The target was dCMP deaminase, with the sequence: MNILDKWDERYLSLAKEVSTWSKDPSTQVGAITVGRKKEVLSQGFNGFPRGIHDTDERYNHRETKYQFVVHAEMNAIYNATYSGTSLDGATLYVYGLPICSECAKGIIQVGIKRVVIEKSKELDNWNQSVELSQEMFIEAGVELVIKD

The starting minibinder had the sequence: QKKTDEEKIEELLELLKKQIDKAEGEFREKLKRAYELIKKPKGNMGQLKNYLRYLLENSKDENKEEIEKSVEKILQ

All structures and effects on binding described here were computed, not measured.

## Design 1: positions 50 and 51

Mutating binder asparagine 50 to glutamine and tyrosine 51 to threonine was predicted to render the binder far less potent than the starting design. In helix 3, Asn50 had only grazed the target, whereas Tyr51 had hydrogen-bonded to target Glu135 and lain against Ile138. The mutant could not be placed reliably. Threonine was probably too short to replace the ring, although the mutations were not tested separately.

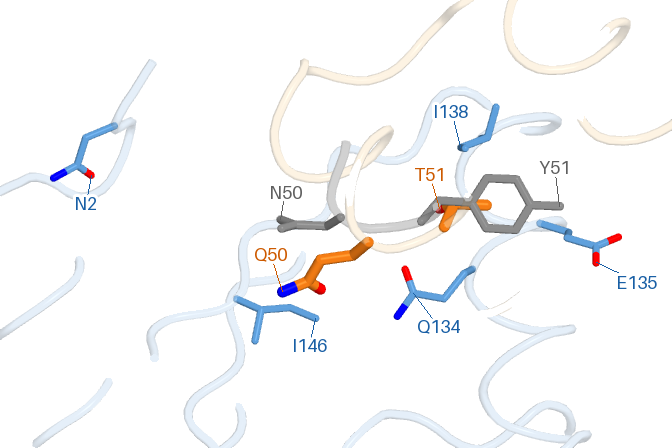
Tyrosine 51 to threonine and asparagine 50 to glutamine near target Glu135 and Ile138, with old side chains gray, new ones orange and target residues blue. Dashes in these pictures mark polar contacts in a single prediction; only those that persist from model to model count as bonds in the text.

## Design 2: positions 33 and 48

With arginine 33 mutated to lysine and leucine 48 to methionine, the binder was expected to underperform the current lead, still the starting design. From helix 2, Arg33 had formed salt bridges with target Glu131 and Glu135; lysine kept only the latter, perhaps because its amine spans less than a guanidinium group. In helix 3, Met48 lost leucine's contact with target Ile138.

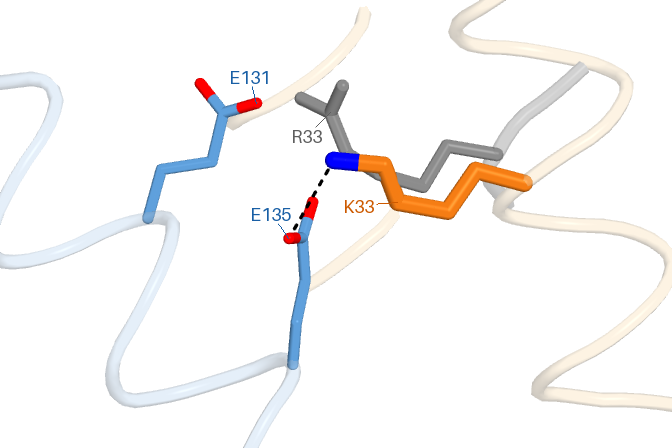
Arginine 33 to lysine, beside target Glu131 and Glu135.

## Design 3: positions 30 and 47

The binder was changed from lysine 30 to glutamine and glutamine 47 to serine, and predicted binding was impaired. Lys30 in helix 2 had paired with target Glu131, while Gln47 in helix 3 had rested on target Ile138, Glu143 and Leu144 and hydrogen-bonded to the Val142 backbone. No dependable binding arrangement emerged. Either the lost charge or serine's shorter reach could have been responsible.

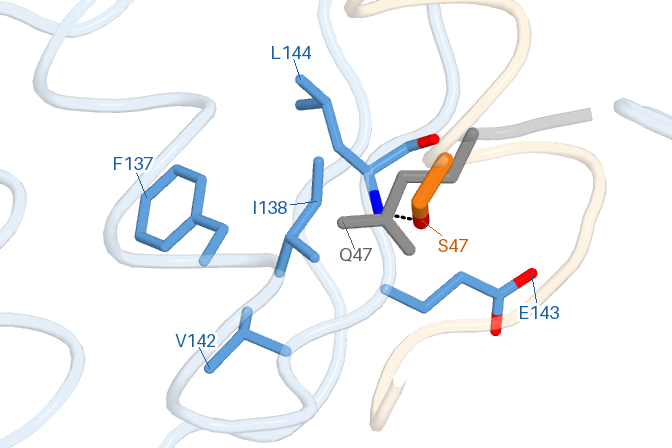
Glutamine 47 to serine, near target Ile138, Val142, Glu143 and Leu144.

## Design 4: positions 43 and 54

The computed consequence of mutating glycine 43 to alanine and tyrosine 54 to threonine was strengthened binding. In the loop between helices 2 and 3, alanine's methyl group settled against target Ile138, which glycine had scarcely reached. In helix 3, Thr54 gave up tyrosine's contacts with target Trp126 and Asn127 but hydrogen-bonded to Gln134.

The smaller side chain may have let the helix seat differently: binder Asn50 now met target Ile146, and binder Asn58 bonded to Glu131. Binder Arg33, Asn44 and Leu48 lost their links to target Glu131, Glu143 and Ile138, respectively. Both mutations were carried forward in the current lead.

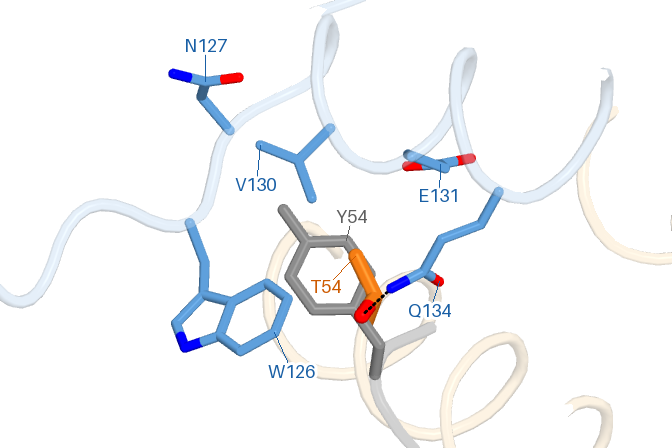
Tyrosine 54 to threonine, near target Trp126, Asn127, Glu131 and Gln134.

## Design 5: positions 42 and 58

Binding was evaluated for lysine 42 to arginine and asparagine 58 to tyrosine, which hurt it severely in the prediction. In the loop, Arg42 preserved lysine's hydrogen bond to the target Glu139 backbone. In helix 3, Tyr58 leaned on target Trp126 but surrendered asparagine's hydrogen bonds to Glu131 and the Asn127 backbone, suggesting that a compact amide suited this polar site better.

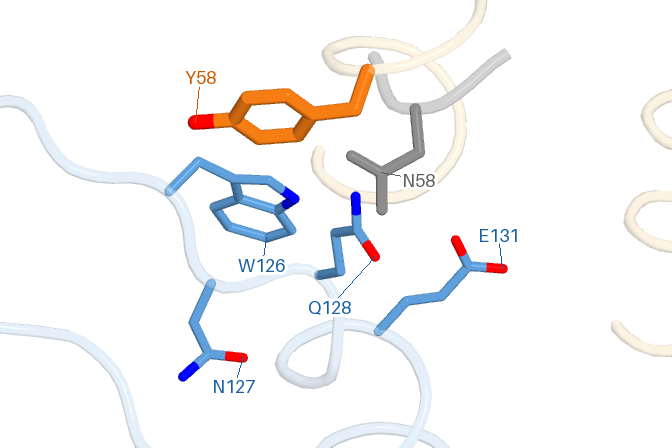
Asparagine 58 to tyrosine, near target Trp126, Asn127 and Glu131.

## Design 6: positions 30 and 57

Predicted binding with lysine 30 mutated to leucine and glutamate 57 to aspartate worsened sharply. Leucine could provide neither lysine's salt bridge to target Glu131 nor its hydrogen bond to Gln128, and binder Lys42 and Tyr51 also lost hydrogen bonds. Position 57 in helix 3 gave up only a faint touch on target Trp126, making the missing lysine the likelier cause.

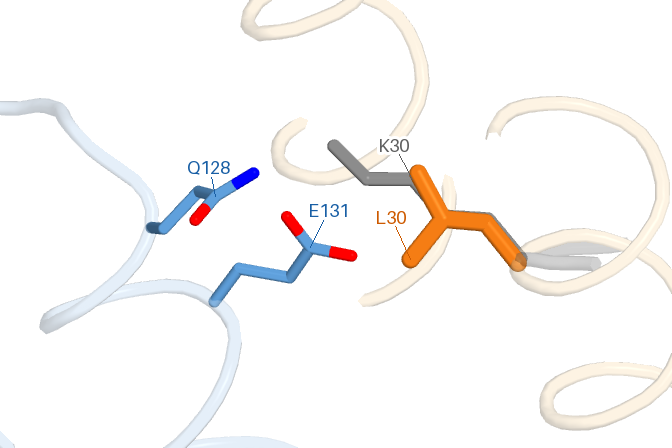
Lysine 30 to leucine, beside target Gln128 and Glu131.

## Design 7: positions 47 and 75

Mutating glutamine 47 to leucine and leucine 75 to isoleucine was expected to make the binder much less potent than the current lead. Gln47 had been hydrogen-bonding to the backbone of target Val142 and Leu144, which a hydrocarbon side chain cannot do. The mutant's position on the target was uncertain. Leu75 in helix 4 had made no lasting target contact, so the lost amide probably mattered more.

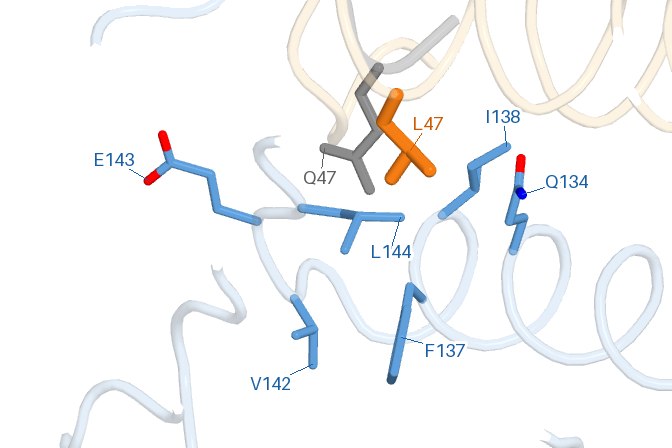
Glutamine 47 to leucine, near target Ile138, Val142 and Leu144.

## Design 8: positions 50 and 75

With asparagine 50 mutated to aspartate and leucine 75 to alanine, the binder was predicted to outperform the current lead. Asp50 lay against target Ile146 just as asparagine had, and position 75 remained out of contact. The contacts did not explain the gain or show which mutation produced it. Both were retained in the current lead.

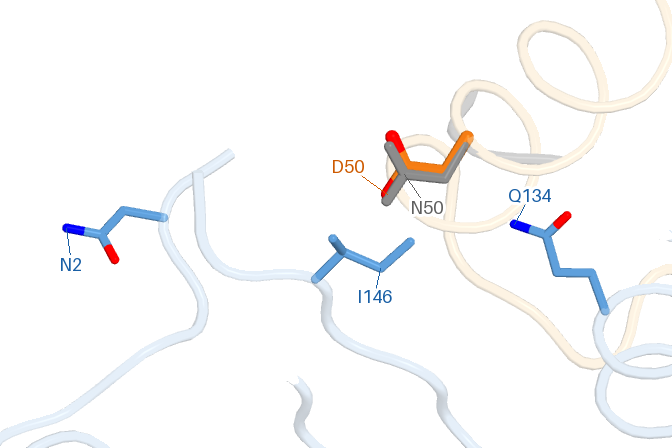
Asparagine 50 to aspartate, near target Asn2, Gln134 and Ile146.

## Design 9: positions 30 and 58

Changing lysine 30 to methionine and asparagine 58 to leucine greatly impaired modelled binding. Met30 lost lysine's links to target Gln128 and Glu131. Leu58 still fitted against target Asn127, Gln128 and Glu131, but without asparagine's hydrogen bonds. Similar size was apparently not enough on this polar patch.

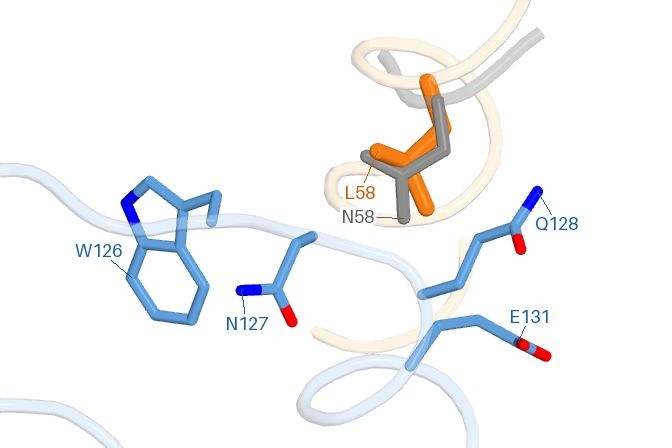
Asparagine 58 to leucine, beside target Asn127, Gln128 and Glu131.

## Design 10: positions 42 and 55

The predicted consequence of lysine 42 to arginine and leucine 55 to phenylalanine was greatly weakened binding. Arg42 stayed against target Gly141 but lost the hydrogen bond to the Glu139 backbone. In helix 3, Phe55 touched target Glu131 as leucine had. These modest changes hardly explained so large a decline, though the bulkier side chains may have fitted poorly.

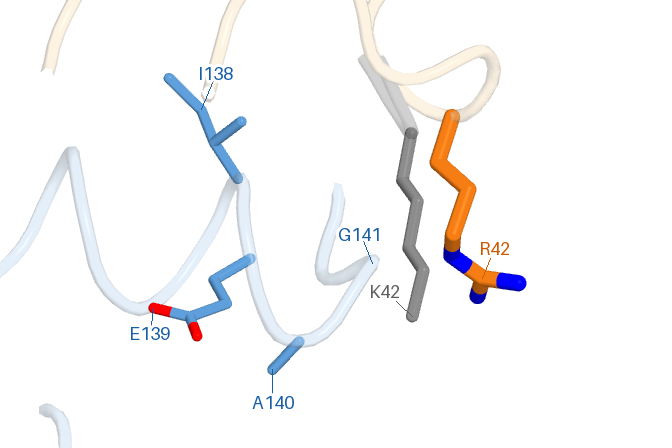
Lysine 42 to arginine, beside target Glu139 and Gly141.

## Design 11: positions 47 and 48

When evaluated, glutamine 47 to aspartate and leucine 48 to serine hurt predicted binding badly. Asp47 kept the hydrogen bond to the target Leu144 backbone but lost that to Val142. Aspartate lacks glutamine's side-chain donor, and its charge may have been unwelcome beside target Glu143. Ser48, like leucine, merely brushed target Ile138, while binder Lys42, Leu55 and Asn58 also lost contacts.

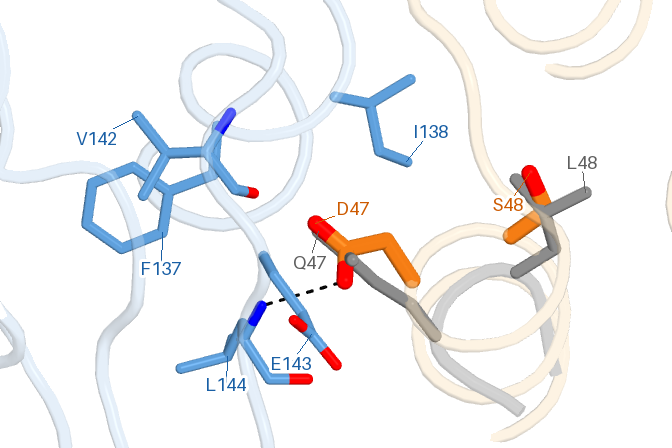
Glutamine 47 to aspartate and leucine 48 to serine, near target Ile138, Val142, Glu143 and Leu144.

## Design 12: positions 42 and 70

Computed binding with lysine 42 mutated to glycine and serine 70 to glutamate held about level. Glycine abandoned lysine's contacts with target Glu139 and Gly141, but binder Lys40 formed a salt bridge with Glu139, possibly compensating. Position 70 in helix 4 stayed clear of the target. Lys42 thus seemed dispensable, although neither mutation was kept.

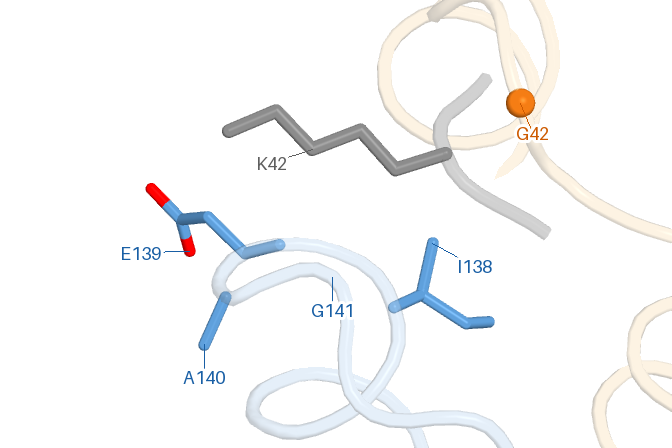
Lysine 42 to glycine, beside target Glu139 and Gly141.

## Design 13: positions 33 and 51

Arginine 33 to leucine and tyrosine 51 to phenylalanine were predicted to leave the binder far less potent than the current lead. Both new side chains still touched target Glu135, but the salt bridge from Arg33 and the hydrogen bond from Tyr51 were gone. Because Phe51 also preserved the ring's contacts with target Gln134 and Ile138, the decline pointed to a carboxylate deprived of polar partners.

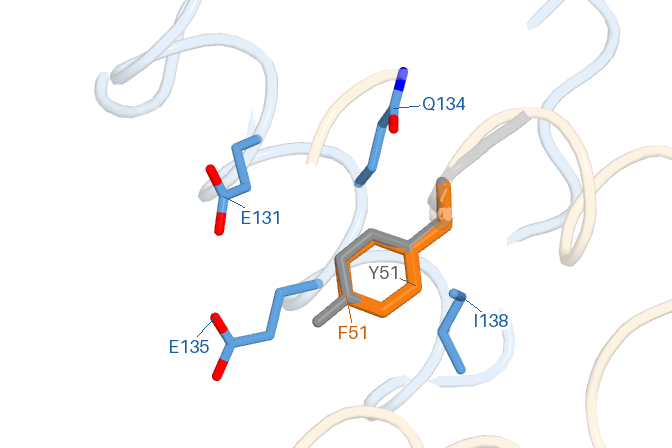
Tyrosine 51 to phenylalanine, beside target Gln134, Glu135 and Ile138.

## Design 14: positions 29 and 44

With glutamate 29 mutated to alanine and asparagine 44 to proline, the binder roughly matched the current lead in the prediction. Position 29 in helix 2 engaged the target neither before nor after. In the loop, Pro44 only skimmed target Met1 and Glu143, as asparagine had. Both sites appeared tolerant, and the current lead was unchanged.

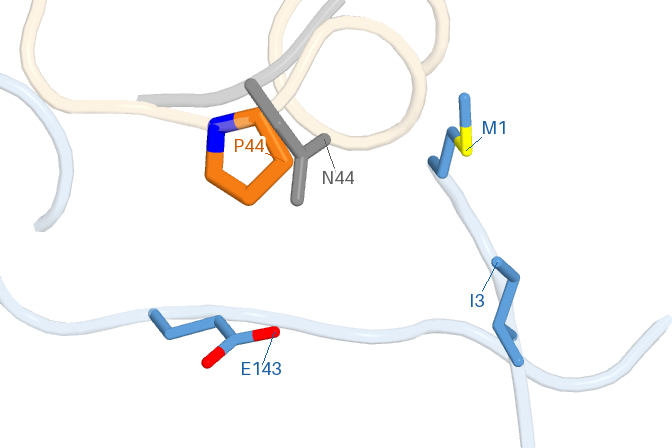
Asparagine 44 to proline, near target Met1 and Glu143.

## Design 15: positions 30 and 33

The binder was changed from lysine 30 to leucine and arginine 33 to serine, and a major impairment of binding was predicted. This removed the positive charges with which helix 2 had met target Glu131 and Glu135. The complex could not be modelled with confidence, consistent with these salt bridges helping to position the binder.

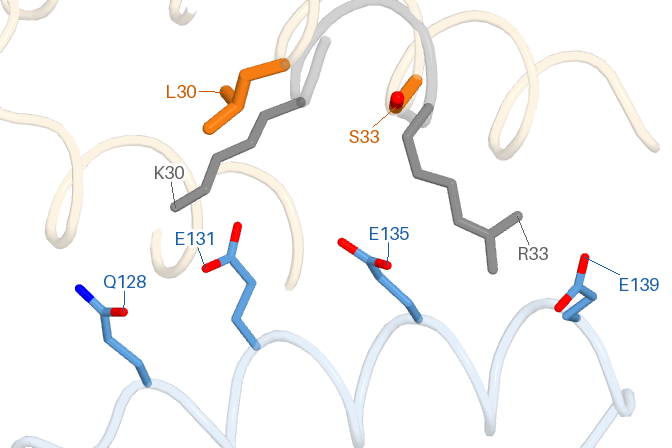
Lysine 30 to leucine and arginine 33 to serine, near target Gln128, Glu131 and Glu135.

## Design 16: positions 50 and 57

The expected consequence of aspartate 50 to tryptophan and glutamate 57 to phenylalanine was much weaker binding. Both rings pressed against target Trp126, and Trp50 retained aspartate's contact with Ile146. However, binder Thr54 shifted from target Gln134 toward Val130, and binder Lys42 lost its hydrogen bond. The added bulk may have unseated helix 3, or the lost negative charges may have mattered.

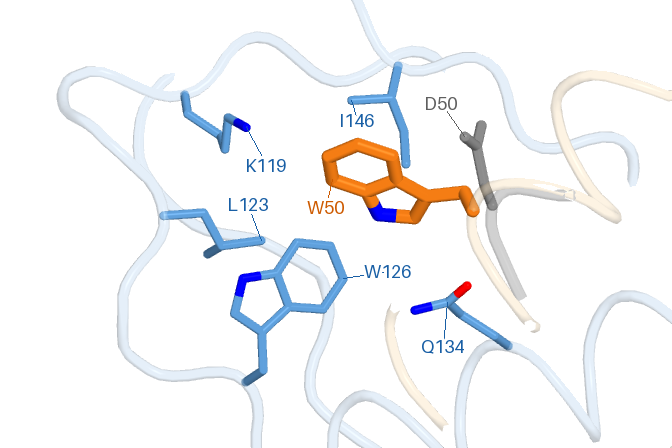
Aspartate 50 to tryptophan, near target Trp126, Gln134 and Ile146.

## Design 17: positions 30 and 55

Binding was evaluated for lysine 30 to histidine and leucine 55 to tryptophan, which were predicted to hurt it considerably. Histidine, shorter and mostly uncharged, lost lysine's bonds to target Gln128 and Glu131. Trp55 simply inherited leucine's contact with Glu131. The result fitted the other replacements of Lys30, although crowding by tryptophan could also have contributed.

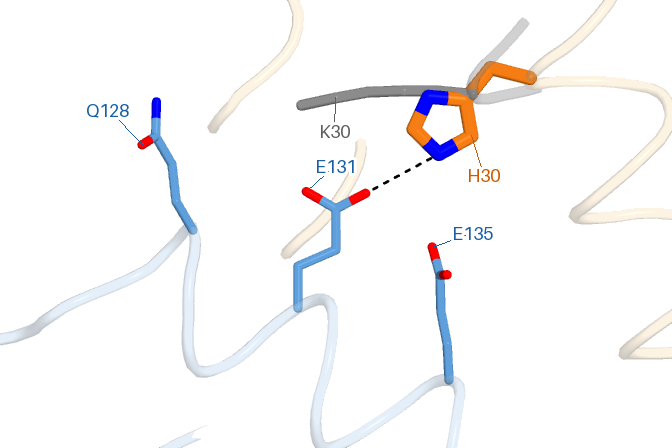
Lysine 30 to histidine, near target Gln128 and Glu131.

## Design 18: positions 41 and 44

Predicted binding with proline 41 mutated to tyrosine and asparagine 44 to proline improved. Pro41 in the loop had made no sustained contact, whereas Tyr41 lay across target Ile138 and Glu139, even as binder Lys42 lost its hydrogen bond. Pro44 only grazed target Asn2. Since Pro44 had made little difference alongside Ala29 in design 14, the ring's coverage of hydrophobic Ile138 was the probable source of the gain. Both mutations were kept.

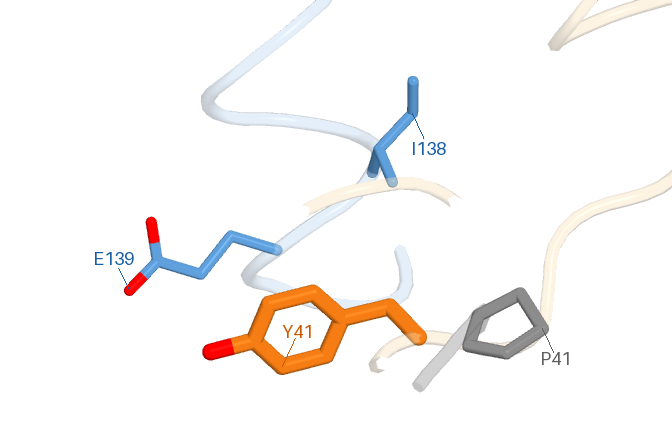
Proline 41 to tyrosine, beside target Ile138 and Glu139.

## What the predictions favored

Design 18 was the best overall and was predicted to bind far better than the starting design, with a confidently modelled interface. It carried Tyr41, Ala43, Pro44, Asp50, Thr54 and Ala75 in the sequence: QKKTDEEKIEELLELLKKQIDKAEGEFREKLKRAYELIKKYKAPMGQLKDYLRTLLENSKDENKEEIEKSVEKIAQ

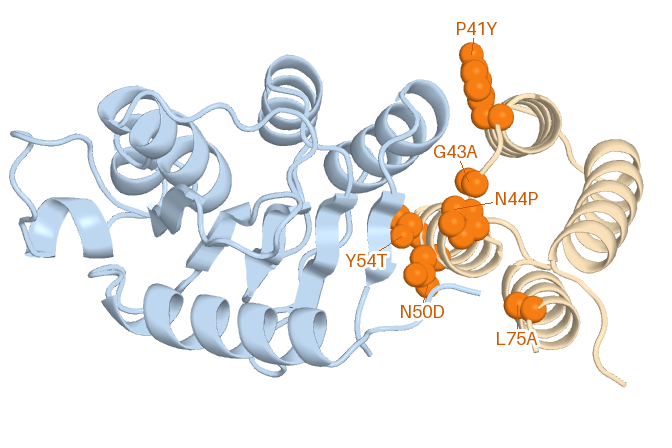
The final complex, with the target pale blue, the binder pale orange and side chains that differ from the start as orange spheres.

Because mutations came in pairs, preferences at single positions remained inferences. The predictions favored charged and hydrogen-bonding partners for the target's acidic helix: binder Lys30 and Arg33 for Glu131 and Glu135, the Tyr51 hydroxyl for Glu135, and Asn58 for Glu131 and the Asn127 backbone. They also favored the amide of binder Gln47 against the backbone of target Val142 and Leu144.

Target Ile138 was best served by nonpolar surface from binder Leu37, Tyr41, Ala43, Leu48 and the Tyr51 ring. Along helix 3, the predictions preferred modest side chains: Asp50 beside target Ile146, Thr54 bonding to Gln134, and Leu55 against Glu131. Binder positions 29, 44 and 70 appeared permissive, and position 42 accepted glycine, though both designs with arginine there fared poorly. The changes to avoid were removing the positive charges at 30 and 33, stripping the polar groups from 47, 51 and 58, and placing large aromatic rings at 50, 55, 57 or 58.